Scientist: The target is a SiaC family regulatory phosphoprotein domain-containing protein from Flavobacteriales.

Target sequence: MAVQINQTDKTPFVHLCSENAQFIFDGIILPEDAVEFFSPITKYIGSYLENPPAESEIICKLEYFNTSASRMLFAMFKAFQDAQHLTKTKVTWYYDEDDDAMEEVAEEFQEILPDLNFVKTPKAFDDLPDLRKLVPVEEG

Starting binder: NELTEEQREQYFMLRINLKMGVQLHKFIARKVREAQKRNREEEGEEEPKLTEEQVKDVIELHEEMVRTNNKDFEKVLKEIAQ

A model of the two together, with the target as the first chain:
Amino acid sequence: MAVQINQTDKTPFVHLCSENAQFIFDGIILPEDAVEFFSPITKYIGSYLENPPAESEIICKLEYFNTSASRMLFAMFKAFQDAQHLTKTKVTWYYDEDDDAMEEVAEEFQEILPDLNFVKTPKAFDDLPDLRKLVPVEEG
Amino acid sequence: NELTEEQREQYFMLRINLKMGVQLHKFIARKVREAQKRNREEEGEEEPKLTEEQVKDVIELHEEMVRTNNKDFEKVLKEIAQ
């Protein structure tokens, strides 16, 4: 089943859906403990990658994150790169076109993970999507 | 001359730490501008001031981010020196 983490002032909206092969991160990643915050994410993705569908999509719109968060993001992206023989993964990295840091970070990820289809997707700030809208509203 | 996989990851982490350290103040400046924009929309003033609560929130966030970035820098640098 899908895992969802609601956005806070210091942590992102996260939606992980094995059924749709879609993994979404929207916001800021500044948790008190990055390993703890990512633990359920790492567990879900680890299980997913044991027998994934042919294609996978990771979608990120991250305004800021610290070094410990970047380590967790790297580990996640590397797991998908290592599994590319099982699932073709595209990472869509949305960012404000005026945000030099997010562009340079994307280029760092592309360089260290050259076999991963990591796509820079700059937009004017007002054109950046709300990634929560990619997720179907559950009835409840 | 060739770096190990572990060394490449360590230098990657250092580069990220340094980039995010430089970007830290731009991010905070953006948060200030966002708060001012919200105040303009709510009060209609062209040159809105930050509230005391907004100032406190920005200062606290900035201090936490600096402390964390410095701690991470020290950790990564020590790992590279090993």

Every structure and outcome here is predicted by computation, not measured.

What happens with leucine in place of the binder's Arg8, isoleucine in place of Phe27 and histidine in place of Glu79?

Colleague: Predicted affinity is much lower, and no reliable complex emerges. In the parent, Phe27 lies against the target's Ile28, Glu63 and Tyr64, while Glu79 forms a salt bridge with its Arg71. Disturbing either could contribute.

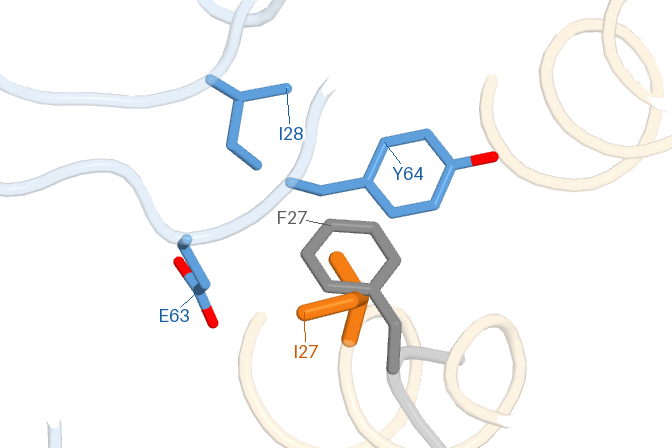
Isoleucine in place of Phe27 near the target's Ile28, Glu63 and Tyr64, with the old side chain gray, the new one orange and target residues blue. Each close-up shows one of several predicted models, with close polar atoms joined by dashes; the text goes by what most predictions agree on, which may be fewer bonds.

Scientist: And arginine in place of Phe12, lysine in place of Phe27 and tyrosine in place of Glu64?

Colleague: This mutant is predicted to bind far more weakly, again without a dependable pose. The binder's Phe12 normally nestles among the target's Phe74, Glu108, Phe109 and Ile112. Putting charges at two largely hydrophobic contacts is probably costly.

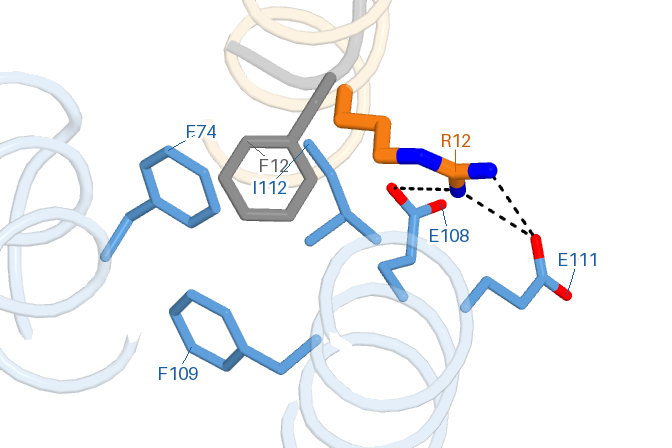
Arginine in place of Phe12, with the target's Phe74, Glu108, Phe109 and Ile112.

Scientist: What about histidine in place of Asn17, leucine in place of Val76 and glutamine in place of Glu79?

Colleague: Predicted affinity is essentially unchanged, so the parent stays. Histidine preserves the hydrogen bond to the target's Thr67, and Leu76 remains peripheral. Gln79 gives up the salt bridge, which therefore seems dispensable here.

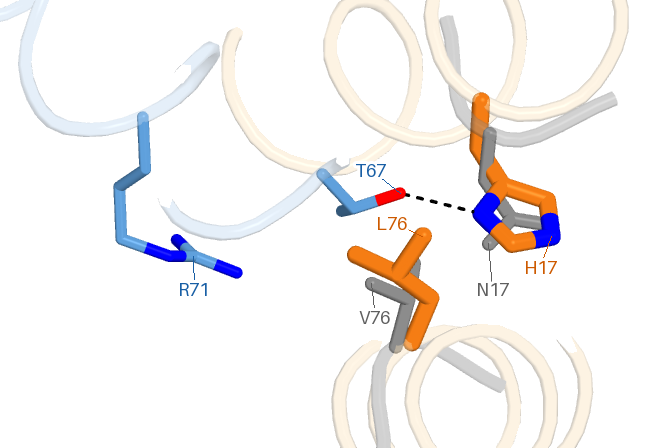
Histidine in place of Asn17 and leucine in place of Val76, with the target's Thr67 and Arg71.

Scientist: Suppose we put methionine in place of Phe12, phenylalanine in place of Met13 and valine in place of Thr68.

Colleague: The combination is predicted to strengthen binding, and becomes the parent. On the binder's first helix, Met12 keeps the same hydrophobic neighbors, while Phe13 meets the target's Arg71 and Phe74. Val68, on the second helix, still touches the target's Asn66. The binder's Ile16 also reaches the target's Ser70 and Phe109. The patch may fit better, though no single substitution can take the credit.

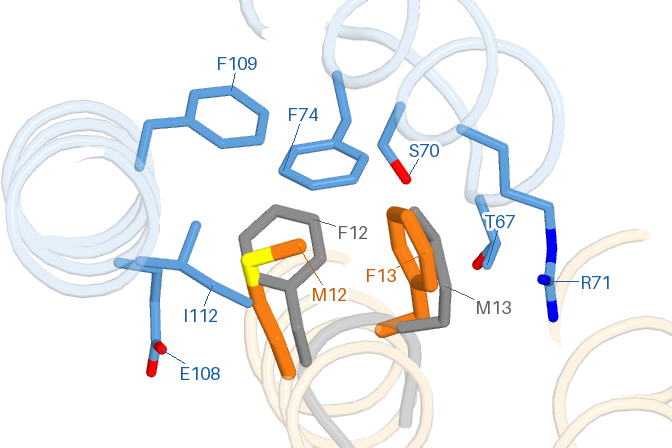
Methionine in place of Phe12 and phenylalanine in place of Met13, with the target's Arg71, Phe74, Phe109 and Ile112.

Scientist: How about tryptophan in place of Glu5, tryptophan in place of Phe13 and leucine in place of Met65?

Colleague: Predicted affinity is lower. Trp5 reaches the target's Ile112, Trp13 adds its Thr67, Ser70 and Phe109, and Leu65 keeps the old partners. The binder's Ile16 leaves the target's Ser70, but the contacts offer no clear explanation.

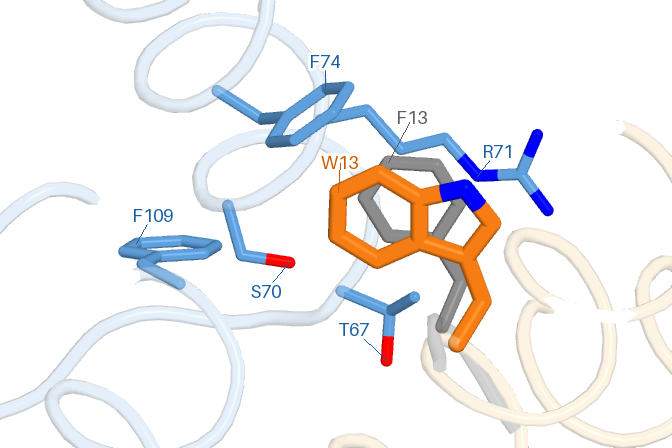
Tryptophan in place of Phe13, with the target's Thr67, Ser70, Arg71, Phe74 and Phe109.

Scientist: And methionine in place of Phe13, leucine in place of Gln23 and tryptophan in place of Phe27?

Colleague: They are predicted to weaken binding sharply, leaving no trustworthy pose. Leucine cannot make Gln23's hydrogen bond to the target's Asp99, and tryptophan may fit poorly beside its Tyr64, but the cause is uncertain.

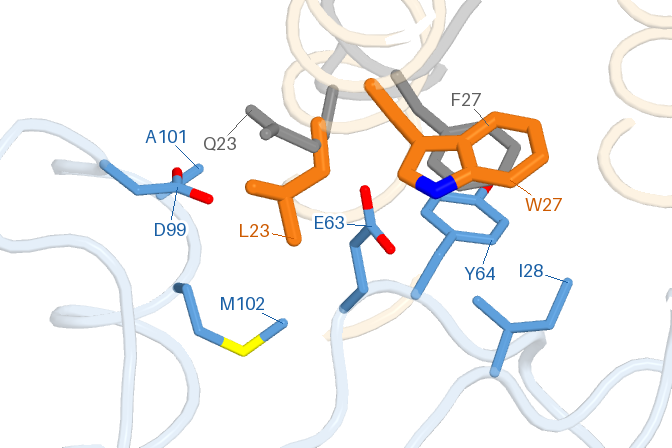
Leucine in place of Gln23 and tryptophan in place of Phe27, with the target's Ile28, Tyr64 and Asp99.

Scientist: What comes of tyrosine in place of Phe13, threonine in place of Ile16 and alanine in place of Met20?

Colleague: Predicted affinity is far lower, and the binder shifts. Tyr13 loses the target's Phe74, and Thr16 leaves its Val105 and Phe109. Ala20 only grazes the target's Tyr64, where methionine also reaches Met102. Smaller side chains probably leave this hydrophobic center underfilled.

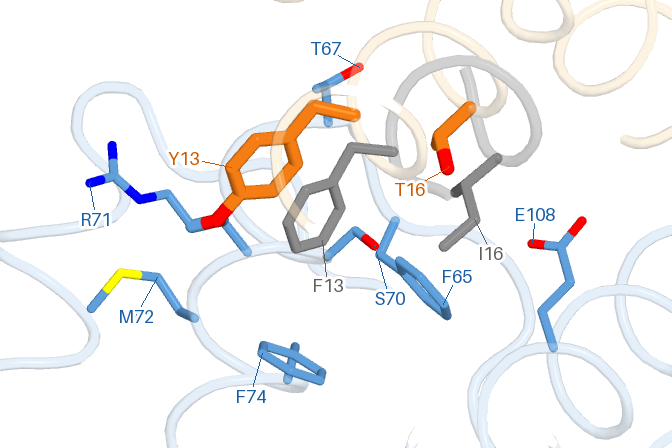
Tyrosine in place of Phe13 and threonine in place of Ile16, with the target's Thr67, Ser70, Arg71 and Phe74.

Scientist: Now take tyrosine in place of Arg30, glutamine in place of Asp72 and isoleucine in place of Val76.

Colleague: That mutant is predicted to bind more weakly. Tyr30 still touches the target's Glu63 and Phe125, but the salt bridges from binder positions 30 and 31 to Glu63 disappear, a plausible cause. The other substitutions leave their contacts unchanged.

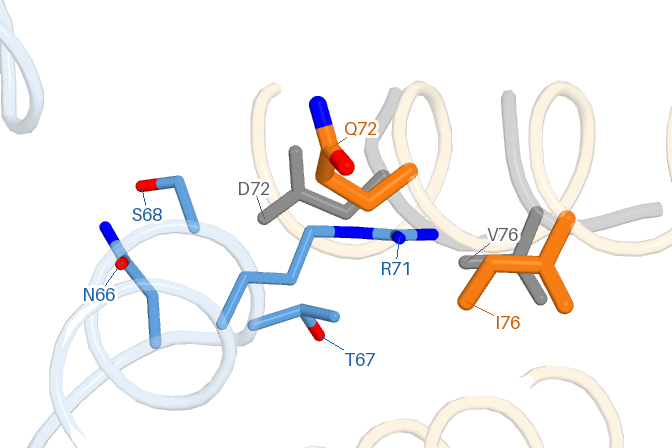
Glutamine in place of Asp72 and isoleucine in place of Val76, with the target's Asn66, Thr67 and Arg71.

Scientist: What about tryptophan in place of Phe27, isoleucine in place of Arg30 and isoleucine in place of Lys31?

Colleague: Predicted affinity is much lower. Trp27 keeps phenylalanine's partners, but neither isoleucine holds a contact. The target's acidic Glu63 again loses both positive partners, suggesting that charge matters here.

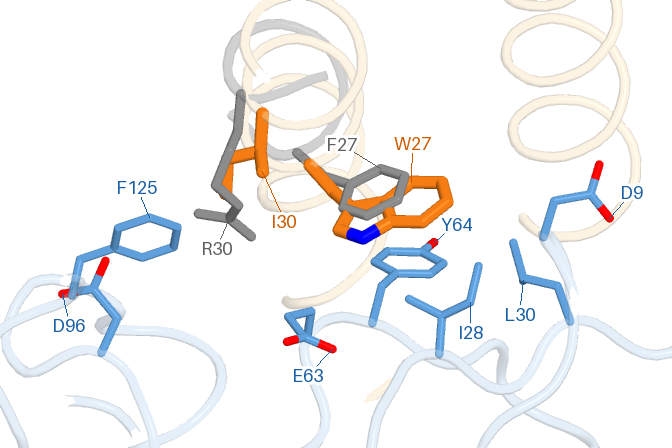
Tryptophan in place of Phe27 and isoleucine in place of Arg30, with the target's Ile28, Glu63, Tyr64 and Phe125.

Scientist: And valine in place of Phe13, lysine in place of Arg15 and leucine in place of Phe27?

Colleague: These are predicted to weaken binding greatly. Lys15 preserves the salt bridge to the target's Glu108, but Val13 loses its Phe74 and Leu27 loses its Ile28 and Tyr64. The missing ring contacts are the likelier cause.

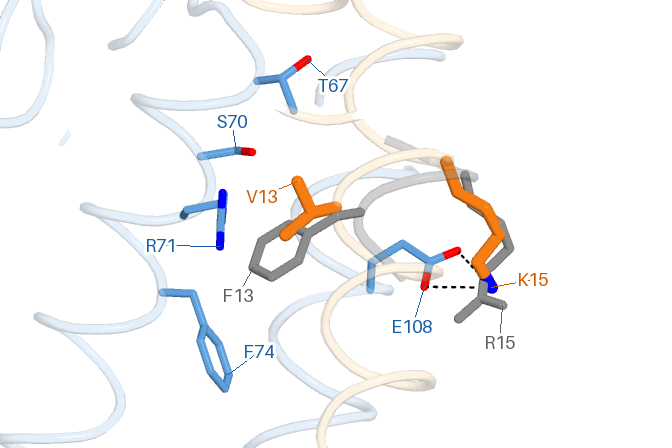
Valine in place of Phe13 and lysine in place of Arg15, with the target's Arg71, Phe74 and Glu108.

Scientist: How does the binder fare with isoleucine in place of Glu9, serine in place of Asp72 and methionine in place of Glu79?

Colleague: It is predicted to bind much more weakly. Ile9 keeps the target's Phe74 and Ile112, but Ser72 and Met79 lose touch with its Thr67 and Arg71, respectively. The binder's Gln23 also releases the target's Tyr64 and Asp99, so the loosening may be widespread.

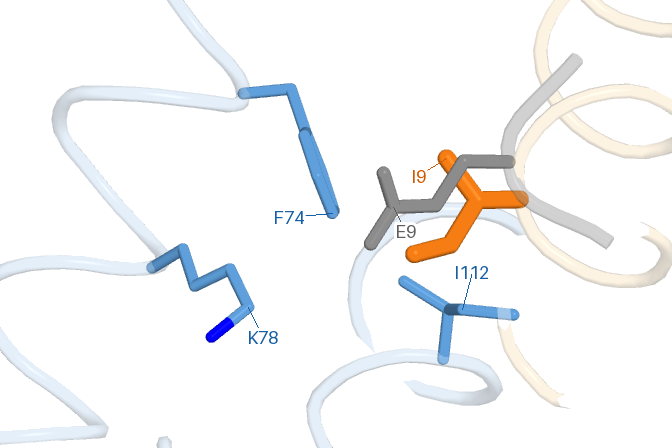
Isoleucine in place of Glu9, with the target's Phe74, Lys78 and Ile112.

Scientist: Consider methionine in place of Lys19, asparagine in place of Asp72 and glutamine in place of Glu79.

Colleague: Predicted affinity is far lower. Asn72 still touches the target's Thr67, but salt bridges vanish from binder position 19 to the target's Glu108 and from 79 to its Arg71. Since an earlier mutant tolerates Gln79, losing the lysine beside an acidic helix looks more suspect.

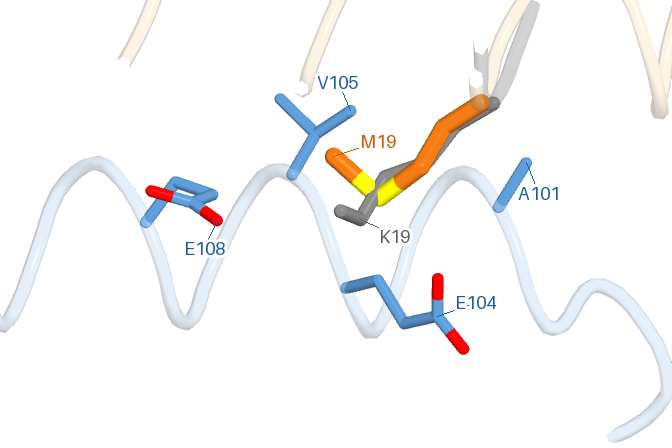
Methionine in place of Lys19, with the target's Glu104, Val105 and Glu108.

Scientist: What about valine in place of Gln23, leucine in place of Ala35 and glutamine in place of Asp72?

Colleague: This mutant is predicted to bind more tightly, and all three carry into the new parent. Val23 trades the hydrogen bond to the target's Asp99 for contact with its Met102, keeping Tyr64 and Ala101. Gln72, longer than aspartate and able to donate hydrogen bonds, reaches the target's backbone at Glu32, Thr67 and Ser68. Leu35 makes no lasting contact. The earlier Gln72 mutant lacks those bonds, so they seem to depend on context.

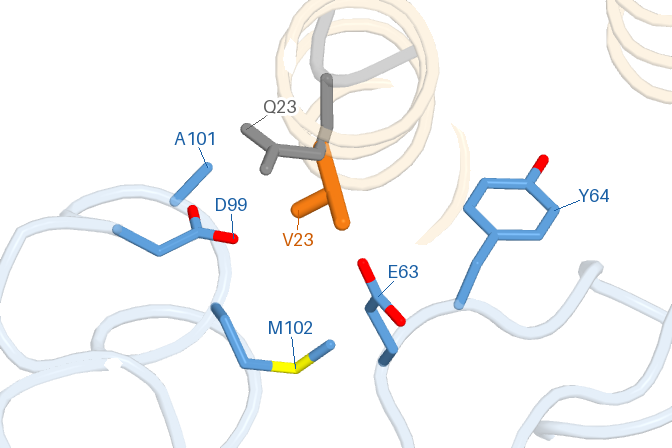
Valine in place of Gln23, with the target's Tyr64, Asp99, Ala101 and Met102.

Scientist: Then leucine in place of Glu9, methionine in place of Phe13 and aspartate in place of Glu79?

Colleague: Predicted affinity is much lower. Leu9 and Met13 both touch the target's Phe74, but the binder's Met12 slips off it. The shorter Asp79 misses the target's Arg71, as does the binder's Gln10. Several losses probably add up.

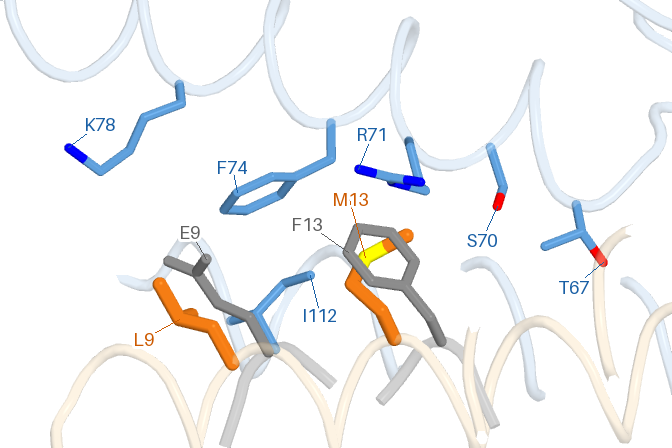
Methionine in place of Phe13 and leucine in place of Glu9, with the target's Ser70, Arg71 and Phe74.

Scientist: And tryptophan in place of Phe13, lysine in place of Val23 and aspartate in place of Gln72?

Colleague: The set is predicted to weaken binding. Trp13 adds the target's Ser70, and Lys23 pairs with its Asp99 but loses Met102. Asp72 forfeits the backbone hydrogen bonds. The new salt bridge apparently cannot compensate.

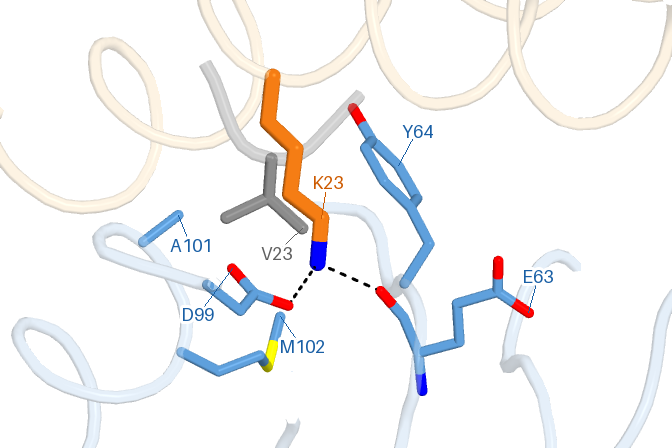
Lysine in place of Val23, with the target's Glu63, Tyr64, Asp99 and Met102.

Scientist: What follows from isoleucine in place of Met20, leucine in place of Phe27 and glutamine in place of Glu34?

Colleague: Predicted affinity is far lower. Ile20 touches the target's Asn66 instead of its Met102, Leu27 loses its Ile28, and Gln34 stays marginal. These branched side chains may lack the reach of the originals.

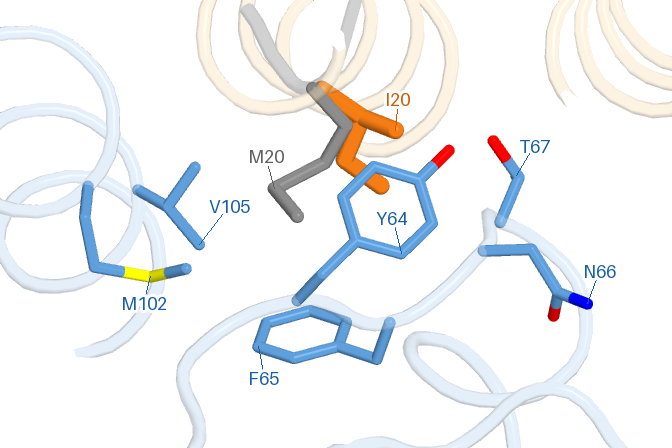
Isoleucine in place of Met20, with the target's Tyr64, Phe65, Asn66 and Met102.

Scientist: How about histidine in place of Arg15, leucine in place of Met20 and isoleucine in place of Phe27?

Colleague: It is predicted to bind far more weakly, with no credible pose. Mostly neutral histidine is unlikely to maintain the salt bridge to the target's Glu108, and both other substitutions alter side chains against its Tyr64. Any could be responsible.

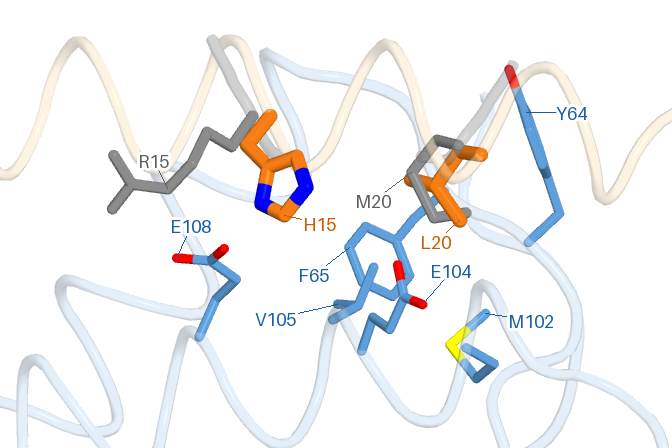
Leucine in place of Met20 and histidine in place of Arg15, with the target's Tyr64, Met102 and Glu108.

Scientist: And phenylalanine in place of Val23, asparagine in place of Lys26 and leucine in place of Glu34?

Colleague: Predicted affinity is lower. Phe23 adds the target's Glu63 and Phe65, and Leu34 makes no stable contact. Asn26 hydrogen-bonds to the target's Asp99 but leaves its Asp98. Removing a positive charge beside that acidic loop may hurt, or the ring may nudge the helix, since the binder's Ile16 loses the target's Phe109.

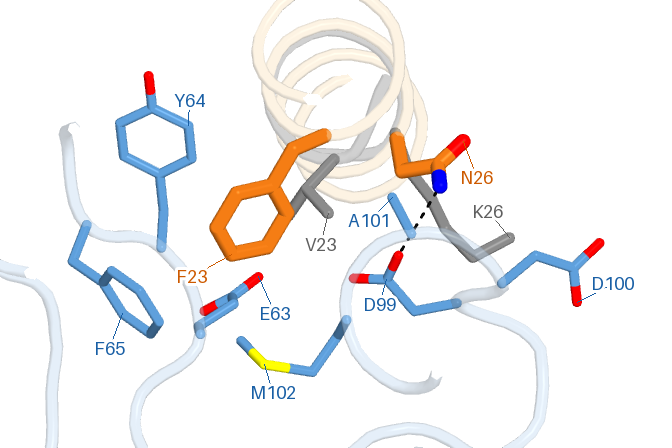
Phenylalanine in place of Val23 and asparagine in place of Lys26, with the target's Tyr64, Phe65, Asp99 and Met102.

Scientist: What about tyrosine in place of Arg8, arginine in place of Glu34 and leucine in place of Met65?

Colleague: They are predicted to weaken binding greatly. Tyr8 gains a hydrogen bond to the target's Glu111, Arg34 pairs with its Glu63, and Leu65 retains its Leu30 and Tyr64. However, the binder's Arg67 and Val68 release the target's Glu32, hinting that the second helix sits less well.

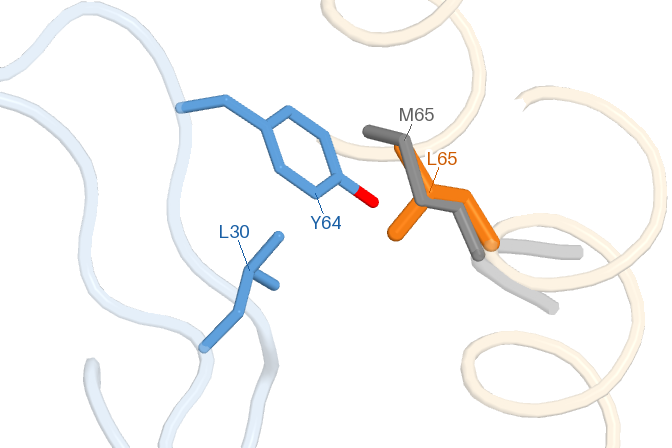
Leucine in place of Met65, with the target's Leu30 and Tyr64.

Scientist: Which design is best overall?

Colleague: The current parent, carrying Met12, Phe13, Val23, Leu35, Val68 and Gln72. Its predicted affinity is higher than the starting binder's, and its modelled interface is confident.

Final binder: NELTEEQREQYMFLRINLKMGVVLHKFIARKVRELQKRNREEEGEEEPKLTEEQVKDVIELHEEMVRVNNKQFEKVLKEIAQ

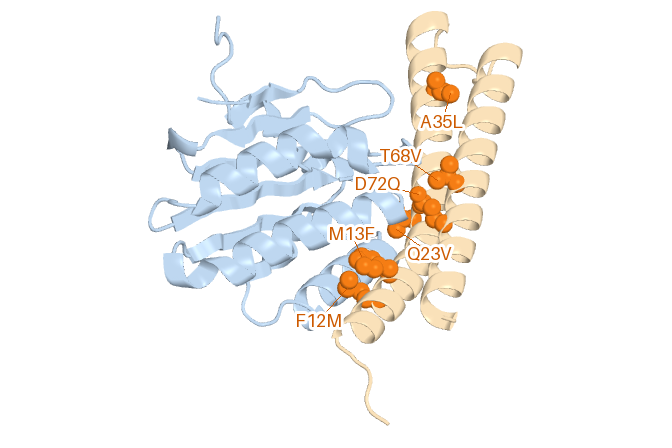
The final complex, with the target pale blue, the binder pale orange and side chains that differ from the start as orange spheres.

Scientist: So what does this target want from a binder?

Colleague: With substitutions always grouped, single positions are hard to judge, but the predictions favor a hydrophobic stripe along the binder's first helix. Met12, Phe13 and Ile16 cover the target's patch around Phe74, Val105, Phe109 and Ile112. Flexible Met20, compact Val23 and aromatic Phe27 surround the target's Tyr64.

They also favor positive side chains alongside that stripe: the binder's Arg15 and Lys19 by the target's Glu108, Lys26 by its Asp98 and Asp99, and Arg30 by its Glu63 and Asp96. On the second helix, they favor Met65 and Val68 for packing and Gln72 for hydrogen bonds to the target's backbone.

Avoid shrinking or charging the stripe, neutralizing its positive flank, or adding bulk just to gain contacts. Above all, keep the binder's Phe27, since every mutant replacing it is predicted to bind far more weakly.